Designing a minibinder against a Corynebacterium tail assembly chaperone

This site on the Corynebacterium tail assembly chaperone poses a problem of mixed chemistry. Its helices display aromatic and aliphatic side chains among charged and polar ones, so a binder must cover oily surface while compensating any polar groups it takes out of water. All structures and outcomes here are computed predictions, plausible but untested by experiment.

Target sequence: MAAKKNAKKNTKPTNDWFNYTTSNGDDITLPPIDSIITVGDRRRAKRDGLDDEDFSWMILERAADKSDDGTLDVIDNMHMDEFNTFMQDWSEGGDKS

Starting binder, 93 residues: SEEKIREMAQELVEVIRRKGPESIANFINQLVWNFDFEEAVEVLRRAMKELGLTLEQNEELYRRLARFFAIFHVFADPEENERIVERALREAQ

The predicted pose of the binder on its target:
Amino acid sequence: MAAKKNAKKNTKPTNDWFNYTTSNGDDITLPPIDSIITVGDRRRAKRDGLDDEDFSWMILERAADKSDDGTLDVIDNMHMDEFNTFMQDWSEGGDKS
Amino acid sequence: SEEKIREMAQELVEVIRRKGPESIANFINQLVWNFDFEEAVEVLRRAMKELGLTLEQNEELYRRLARFFAIFHVFADPEENERIVERALREAQ
């Protein structure tokens, strides 16, 4: 068990959080994707004219805010092929209940 | 548009021929960002037909596409998407 910055304790993932290791060896842990999206998010996205890319980033930023500091920076540095794989894997592995 | 659909389907075919069929998954996010669901299904349909994928492989890919769209597409309509997938699977036979 490694000590990290005091943003979160990583002694045990809860509710089958999603884990991903980038090609650079960085580790990402995100909450289950179903725990992020609310009924109102889609309504507000439509109201505000967000396109699907904007909506994807809104969801991802909210998830990263609940994760270790620096998570969004690691995601931002992915090459697009890896990012696409990451998003697909998160969508399929985020809900195991 | 028809031109974007054709270009993406050709790109998908070429990448899969080079890297293998597992690389299809890398394109699903691009489909959400660039197309509505019916267009995305048509991209996959053209690519899978040219690649000669089995009916089981086709169904799996459409289900993965539909799941991803249900999450990330702002205007997701799961009932309509299910009808679109069912039609595409019938046409693949």

Each round makes its swaps in the parent sequence, the best binder so far. Swaps always name binder residues.

What does Asn26His do in the binder's second helix?

Prediction: The swap is expected to impair binding and is dropped. Both residues make a backbone hydrogen bond to target Asn84, but histidine trades a hydrogen bond with target Thr85 for packing against Asp81. The small amide may suit this polar patch better.

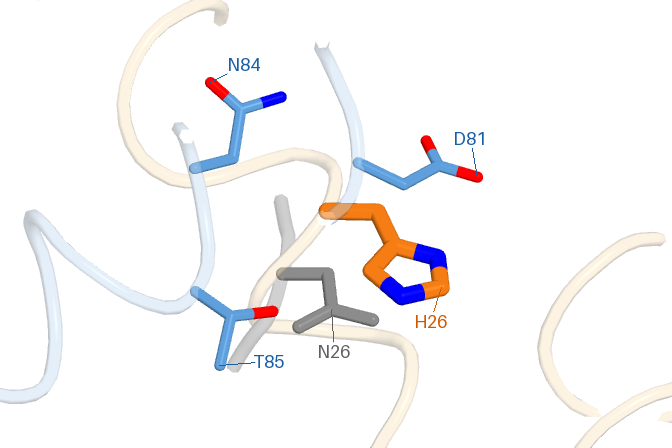
Asn26His beside target Asp81, Asn84 and Thr85, with the old side chain gray, the new one orange and the target blue. Here and below, any dashes link polar atoms that lie close in one sampled model; the text counts only contacts that most of the models share.

How does Phe68Met fare in the fourth helix?

Prediction: Computed affinity falls, so Phe68 stays. Methionine lies against the same target residues, Met87, Gln88 and Ser91, so these contacts do not explain the decline. Elsewhere, binder Trp33 loses its packing with target Asp52 and Met80, which may contribute.

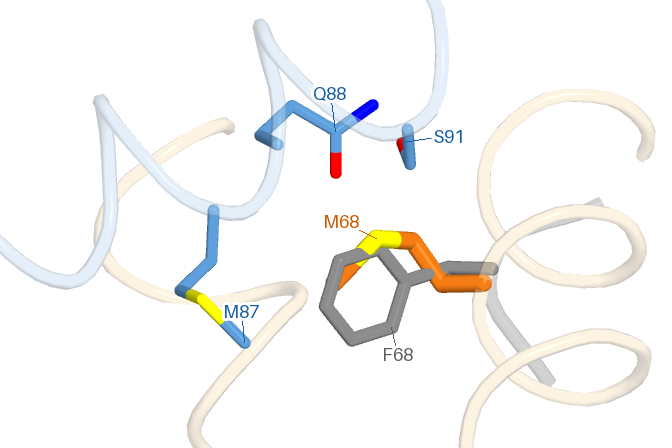
Phe68Met with target Met87, Gln88 and Ser91.

What follows from Phe72Leu in the fourth helix and Val74Ile in the adjoining loop?

Prediction: Modelled affinity falls sharply, and neither swap is kept. Binder Phe72 had nestled among target Ile33, Ser56, Ile59, Met87 and Trp90, and Val74 against target Ala45, Lys46, Asp52 and Phe55. The variant cannot be placed reliably. Since both swaps remain hydrophobic, shape probably matters at one position or both.

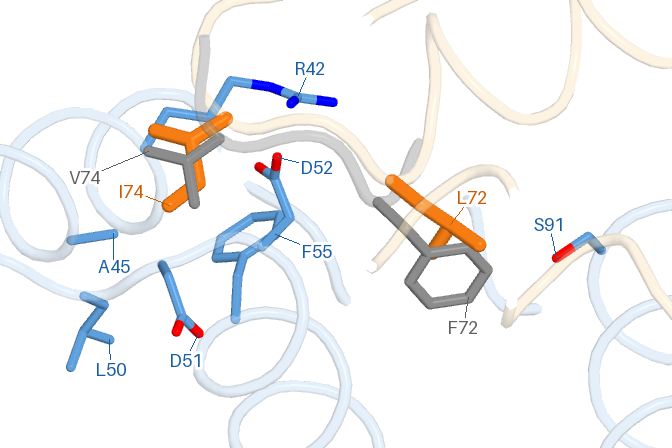
Val74Ile and Phe72Leu near target Arg42, Ala45, Asp52 and Phe55.

What about Trp33Leu in the second helix with Ile71Tyr in the fourth?

Prediction: The pair is expected to be very harmful and is discarded. Binder Trp33 had covered target Asp52, Glu53, Ser56, Met80 and Phe83 and hydrogen-bonded to Ser56, while binder Ile71 met target Ile33 and Ser91. No dependable arrangement emerges. Losing the broad indole, adding a bulky phenol, or both could be responsible.

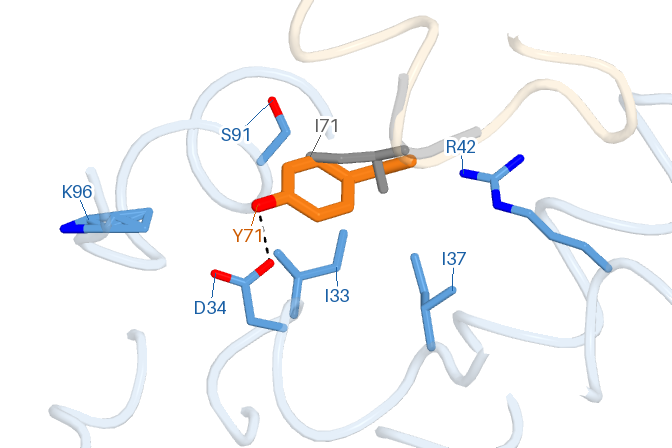
Ile71Tyr among target Ile33, Asp34, Arg42 and Ser91.

How do Arg64Lys in the fourth helix and Phe75Asp in the loop affect binding?

Prediction: Computed affinity rises, and both swaps enter the parent sequence. Lysine preserves arginine's salt bridge to target Glu92. Aspartate rests against target Lys46 as phenylalanine did, and adds a salt bridge to it. That charge pairing is a plausible reason, though neither swap is tested alone.

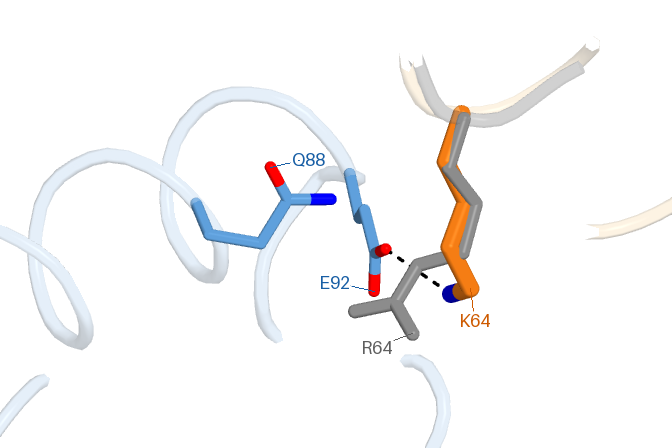
Arg64Lys with target Gln88 and Glu92.

What happens with Trp33Phe and Lys64Ser?

Prediction: Together they are expected to impair binding severely, and the parent sequence stands. The variant's position on the target is uncertain. Phenylalanine lacks the ring NH that lets tryptophan bond to target Ser56, and serine has no charge to pair with target Glu92, so either loss could matter.

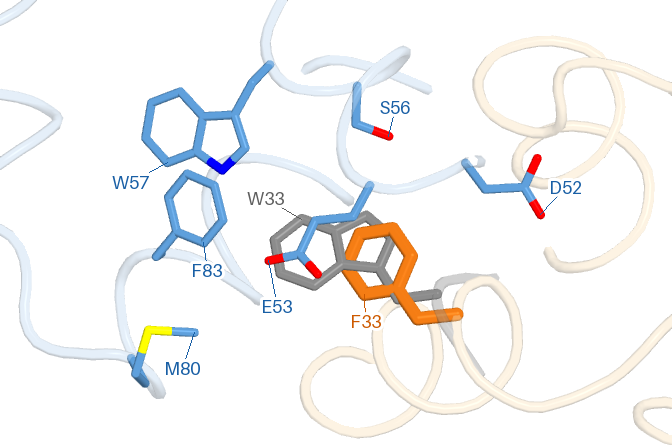
Trp33Phe amid target Glu53, Ser56, Trp57 and Phe83.

What is the effect of His73Ser in the loop?

Prediction: This swap is expected to improve binding and is carried forward. Serine retains the backbone hydrogen bond to target Arg42 and the hydrogen bond to Asp52, without histidine's packing against that aspartate. Binder Asn26 and Ile28 also gain contact with target Thr85 and Gln88, respectively. A smaller polar residue may let the binder settle more comfortably.

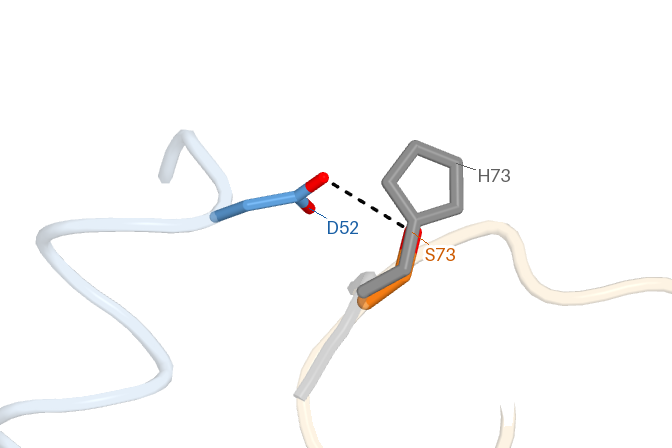
His73Ser next to target Asp52.

How does the fourth helix respond to Ala70Gln and Phe72Tyr?

Prediction: Modelled affinity falls steeply, and both are set aside. Binder residue 70 keeps its backbone bond to target Arg42. Tyrosine gains a hydrogen bond to the backbone of target Met87 but loses phenylalanine's contact with Trp90. A hydroxyl may fit poorly in this mostly nonpolar pocket, although the glutamine could also contribute.

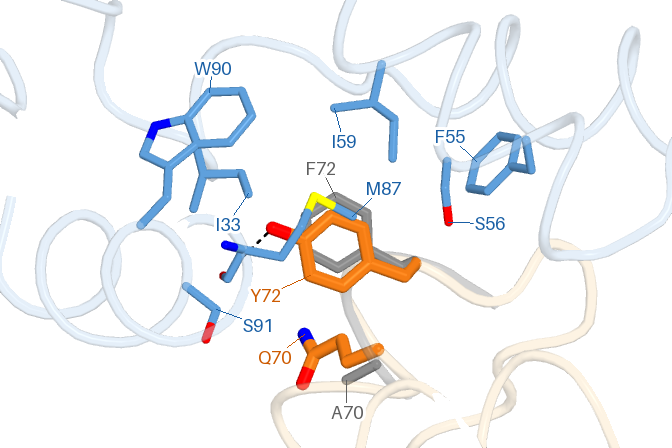
Phe72Tyr and Ala70Gln with target Ile33, Ile59, Met87 and Trp90.

What do Phe68Tyr and Ala70Trp do in the same helix?

Prediction: They are expected to be harmful and are not retained. Tyrosine still meets target Met87, Gln88 and Ser91, and tryptophan keeps the backbone bond to target Arg42. However, binder Ile28 and Asn29 lose packing against the target, suggesting that added bulk disturbs the seating of the second helix.

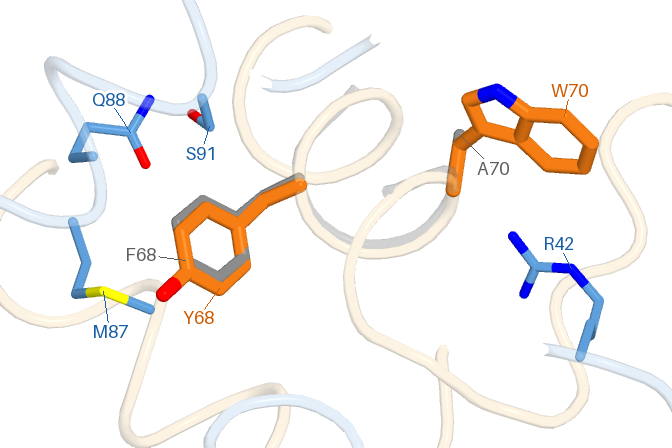
Phe68Tyr and Ala70Trp beside target Arg42, Met87, Gln88 and Ser91.

What comes of Ile16Ala in the first helix and Ile28Asn in the second?

Prediction: The pair is expected to be helpful and joins the parent sequence. Binder residue 16 has no lasting target contact in either form. Isoleucine at 28 only leaned on target Gln88, whereas asparagine also hydrogen-bonds to it, and binder Ala25 now touches it too. Matching amide to amide probably helps, though an indirect effect of Ala16 remains possible.

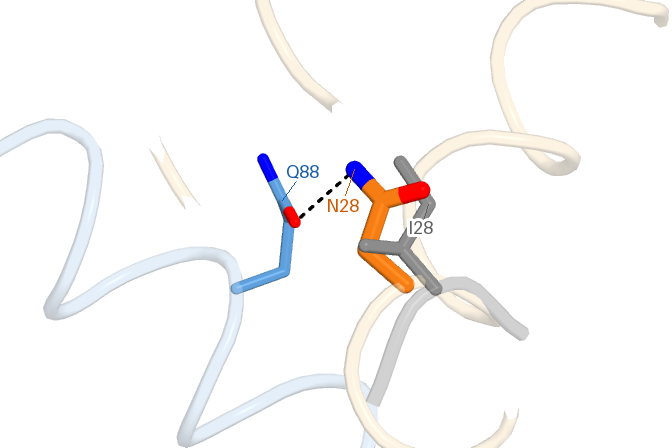
Ile28Asn facing target Gln88.

How does Ile71Ala compare with the parent sequence?

Prediction: Computed affinity is about the same, and Ile71 stays. Isoleucine packs against target Ile33 and Ser91 and makes a backbone bond to Arg42, while alanine only grazes that area. Binder Arg67 also loses its salt bridge to target Asp34. The contacts do not explain why this costs so little.

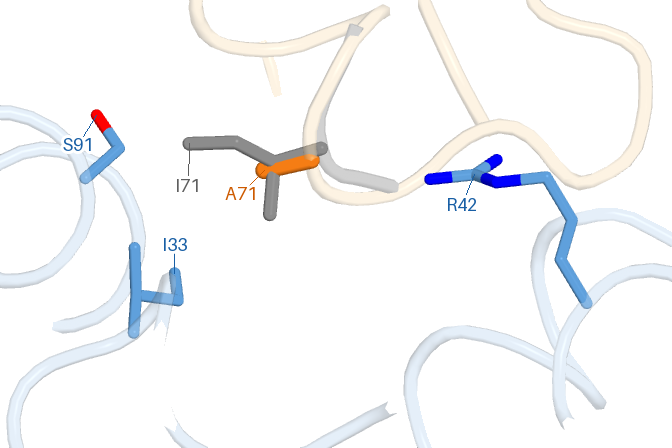
Ile71Ala with target Ile33, Arg42 and Ser91.

What does Asn28Gln change?

Prediction: Modelled affinity falls, so asparagine remains. Glutamine still touches target Gln88 but loses the hydrogen bond, and binder Ala25 and Asn26 lose their nearby packing. The extra methylene probably carries the amide out of bonding position.

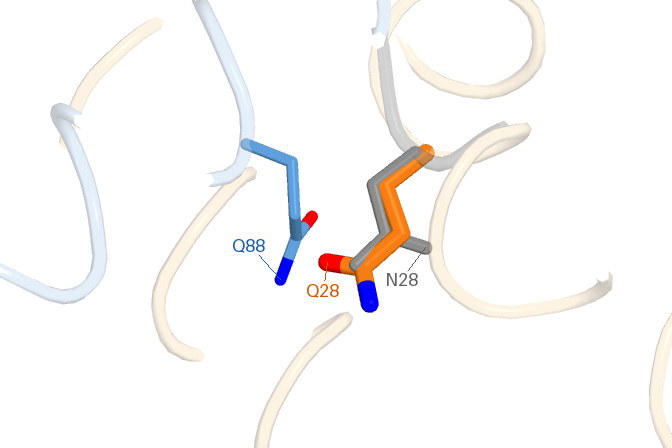
Asn28Gln beside target Gln88.

And Gln30Asn, farther along the second helix?

Prediction: It is expected to be harmless but brings no clear gain, so it is not adopted. Either amide merely brushes target Asn84, which may be why length matters little here.

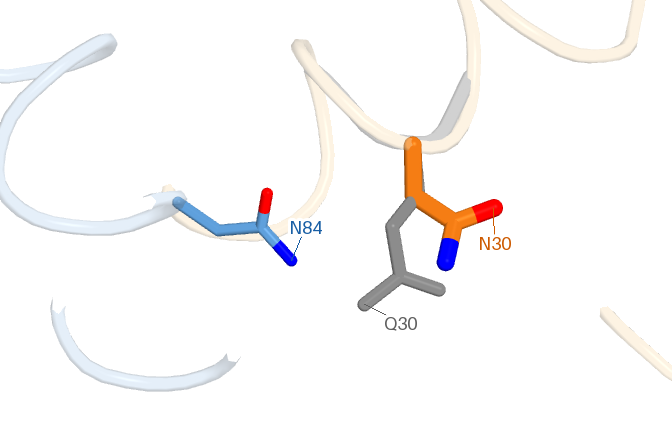
Gln30Asn near target Asn84.

What happens when Asn28Gln is combined with Phe68Ser?

Prediction: Computed affinity falls a long way, and the parent sequence is unchanged. The hydrogen bond to target Gln88 disappears again. Serine gives up phenylalanine's packing and scarcely reaches target Gln88 and Ser91, while binder Phe72 loses target Trp90. Because Asn28Gln alone does less damage, the small polar residue at 68 probably adds to the loss.

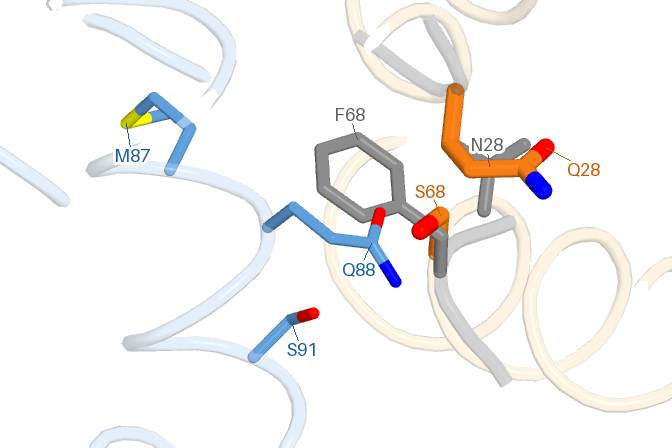
Phe68Ser and Asn28Gln with target Met87, Gln88 and Ser91.

Where do Phe68Leu and Asp75Ser leave the design?

Prediction: Modelled affinity holds roughly steady, and neither is taken up. Leucine touches target Met87, Gln88 and Ser91 more lightly than phenylalanine, so a ring seems dispensable, although the contacts do not explain why methionine fared poorly. Binder Asp75 by now only skims target Lys46 and Asp52, as does serine, so there is no steady salt bridge to lose in this round.

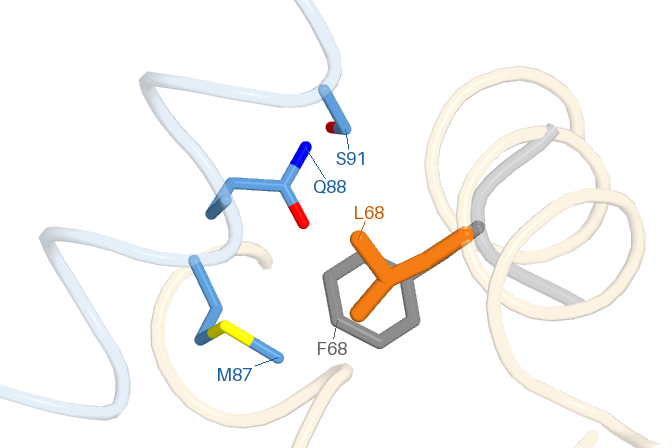
Phe68Leu alongside target Met87, Gln88 and Ser91.

What results from Trp33His with Ser73Tyr?

Prediction: The swaps are expected to impair binding greatly and are dropped. Histidine keeps the hydrogen bond to target Ser56 and contact with Glu53 and Trp57, but loses packing against Ser56 and Phe83. Tyrosine presses against target Asp52 where serine had hydrogen-bonded to it. Reduced coverage at 33 and bulk at 73 may both contribute.

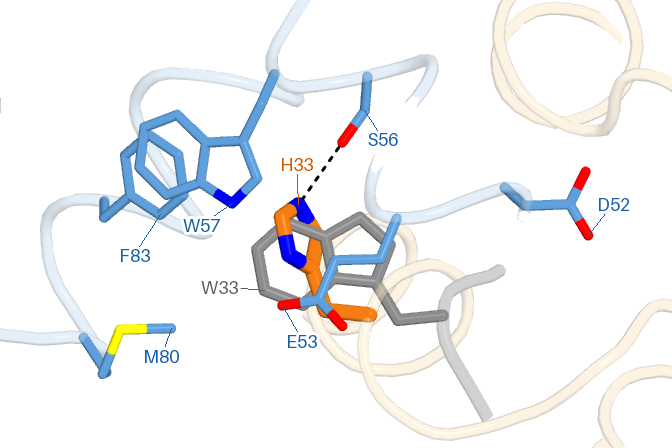
Trp33His among target Glu53, Ser56, Trp57 and Phe83.

The best design overall carries Ile16Ala, Ile28Asn, Arg64Lys, His73Ser and Phe75Asp. Its interface is modelled with confidence, and it is predicted to bind far better than the starting binder.

Final sequence: SEEKIREMAQELVEVARRKGPESIANFNNQLVWNFDFEEAVEVLRRAMKELGLTLEQNEELYRKLARFFAIFSVDADPEENERIVERALREAQ

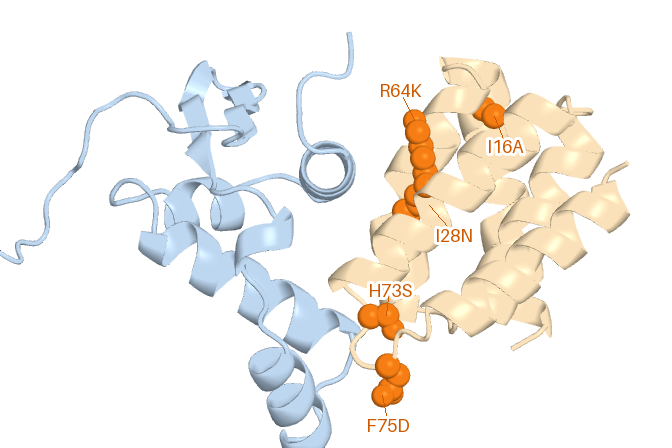
The whole final complex, with the target pale blue, the binder pale orange and side chains that differ from the start as orange spheres.

The predictions favor a binder centered on Trp33, which spreads over target Glu53, Trp57 and Phe83 and bonds to Ser56, and Phe72, which sits among target Ile33, Ile59, Met87 and Trp90. Binder Val74 extends this packing to target Ala45 and Phe55. Every variant altering these three positions is predicted to bind much worse, though each carries two swaps. At binder position 68, phenylalanine serves well and leucine appears tolerable.

Around this center, the predictions favor short polar binder residues: Asn28 for target Gln88 and Ser73 for target Asp52. A positive side chain at binder position 64 complements target Glu92, while positions 30, 71 and 75 seem more forgiving. The predictions argue against histidine at 26, glutamine at 28 and methionine or serine at 68. Less certainly, they also discourage shrinking residue 33, adding a hydroxyl at 72, or placing large rings at 70, 71 and 73.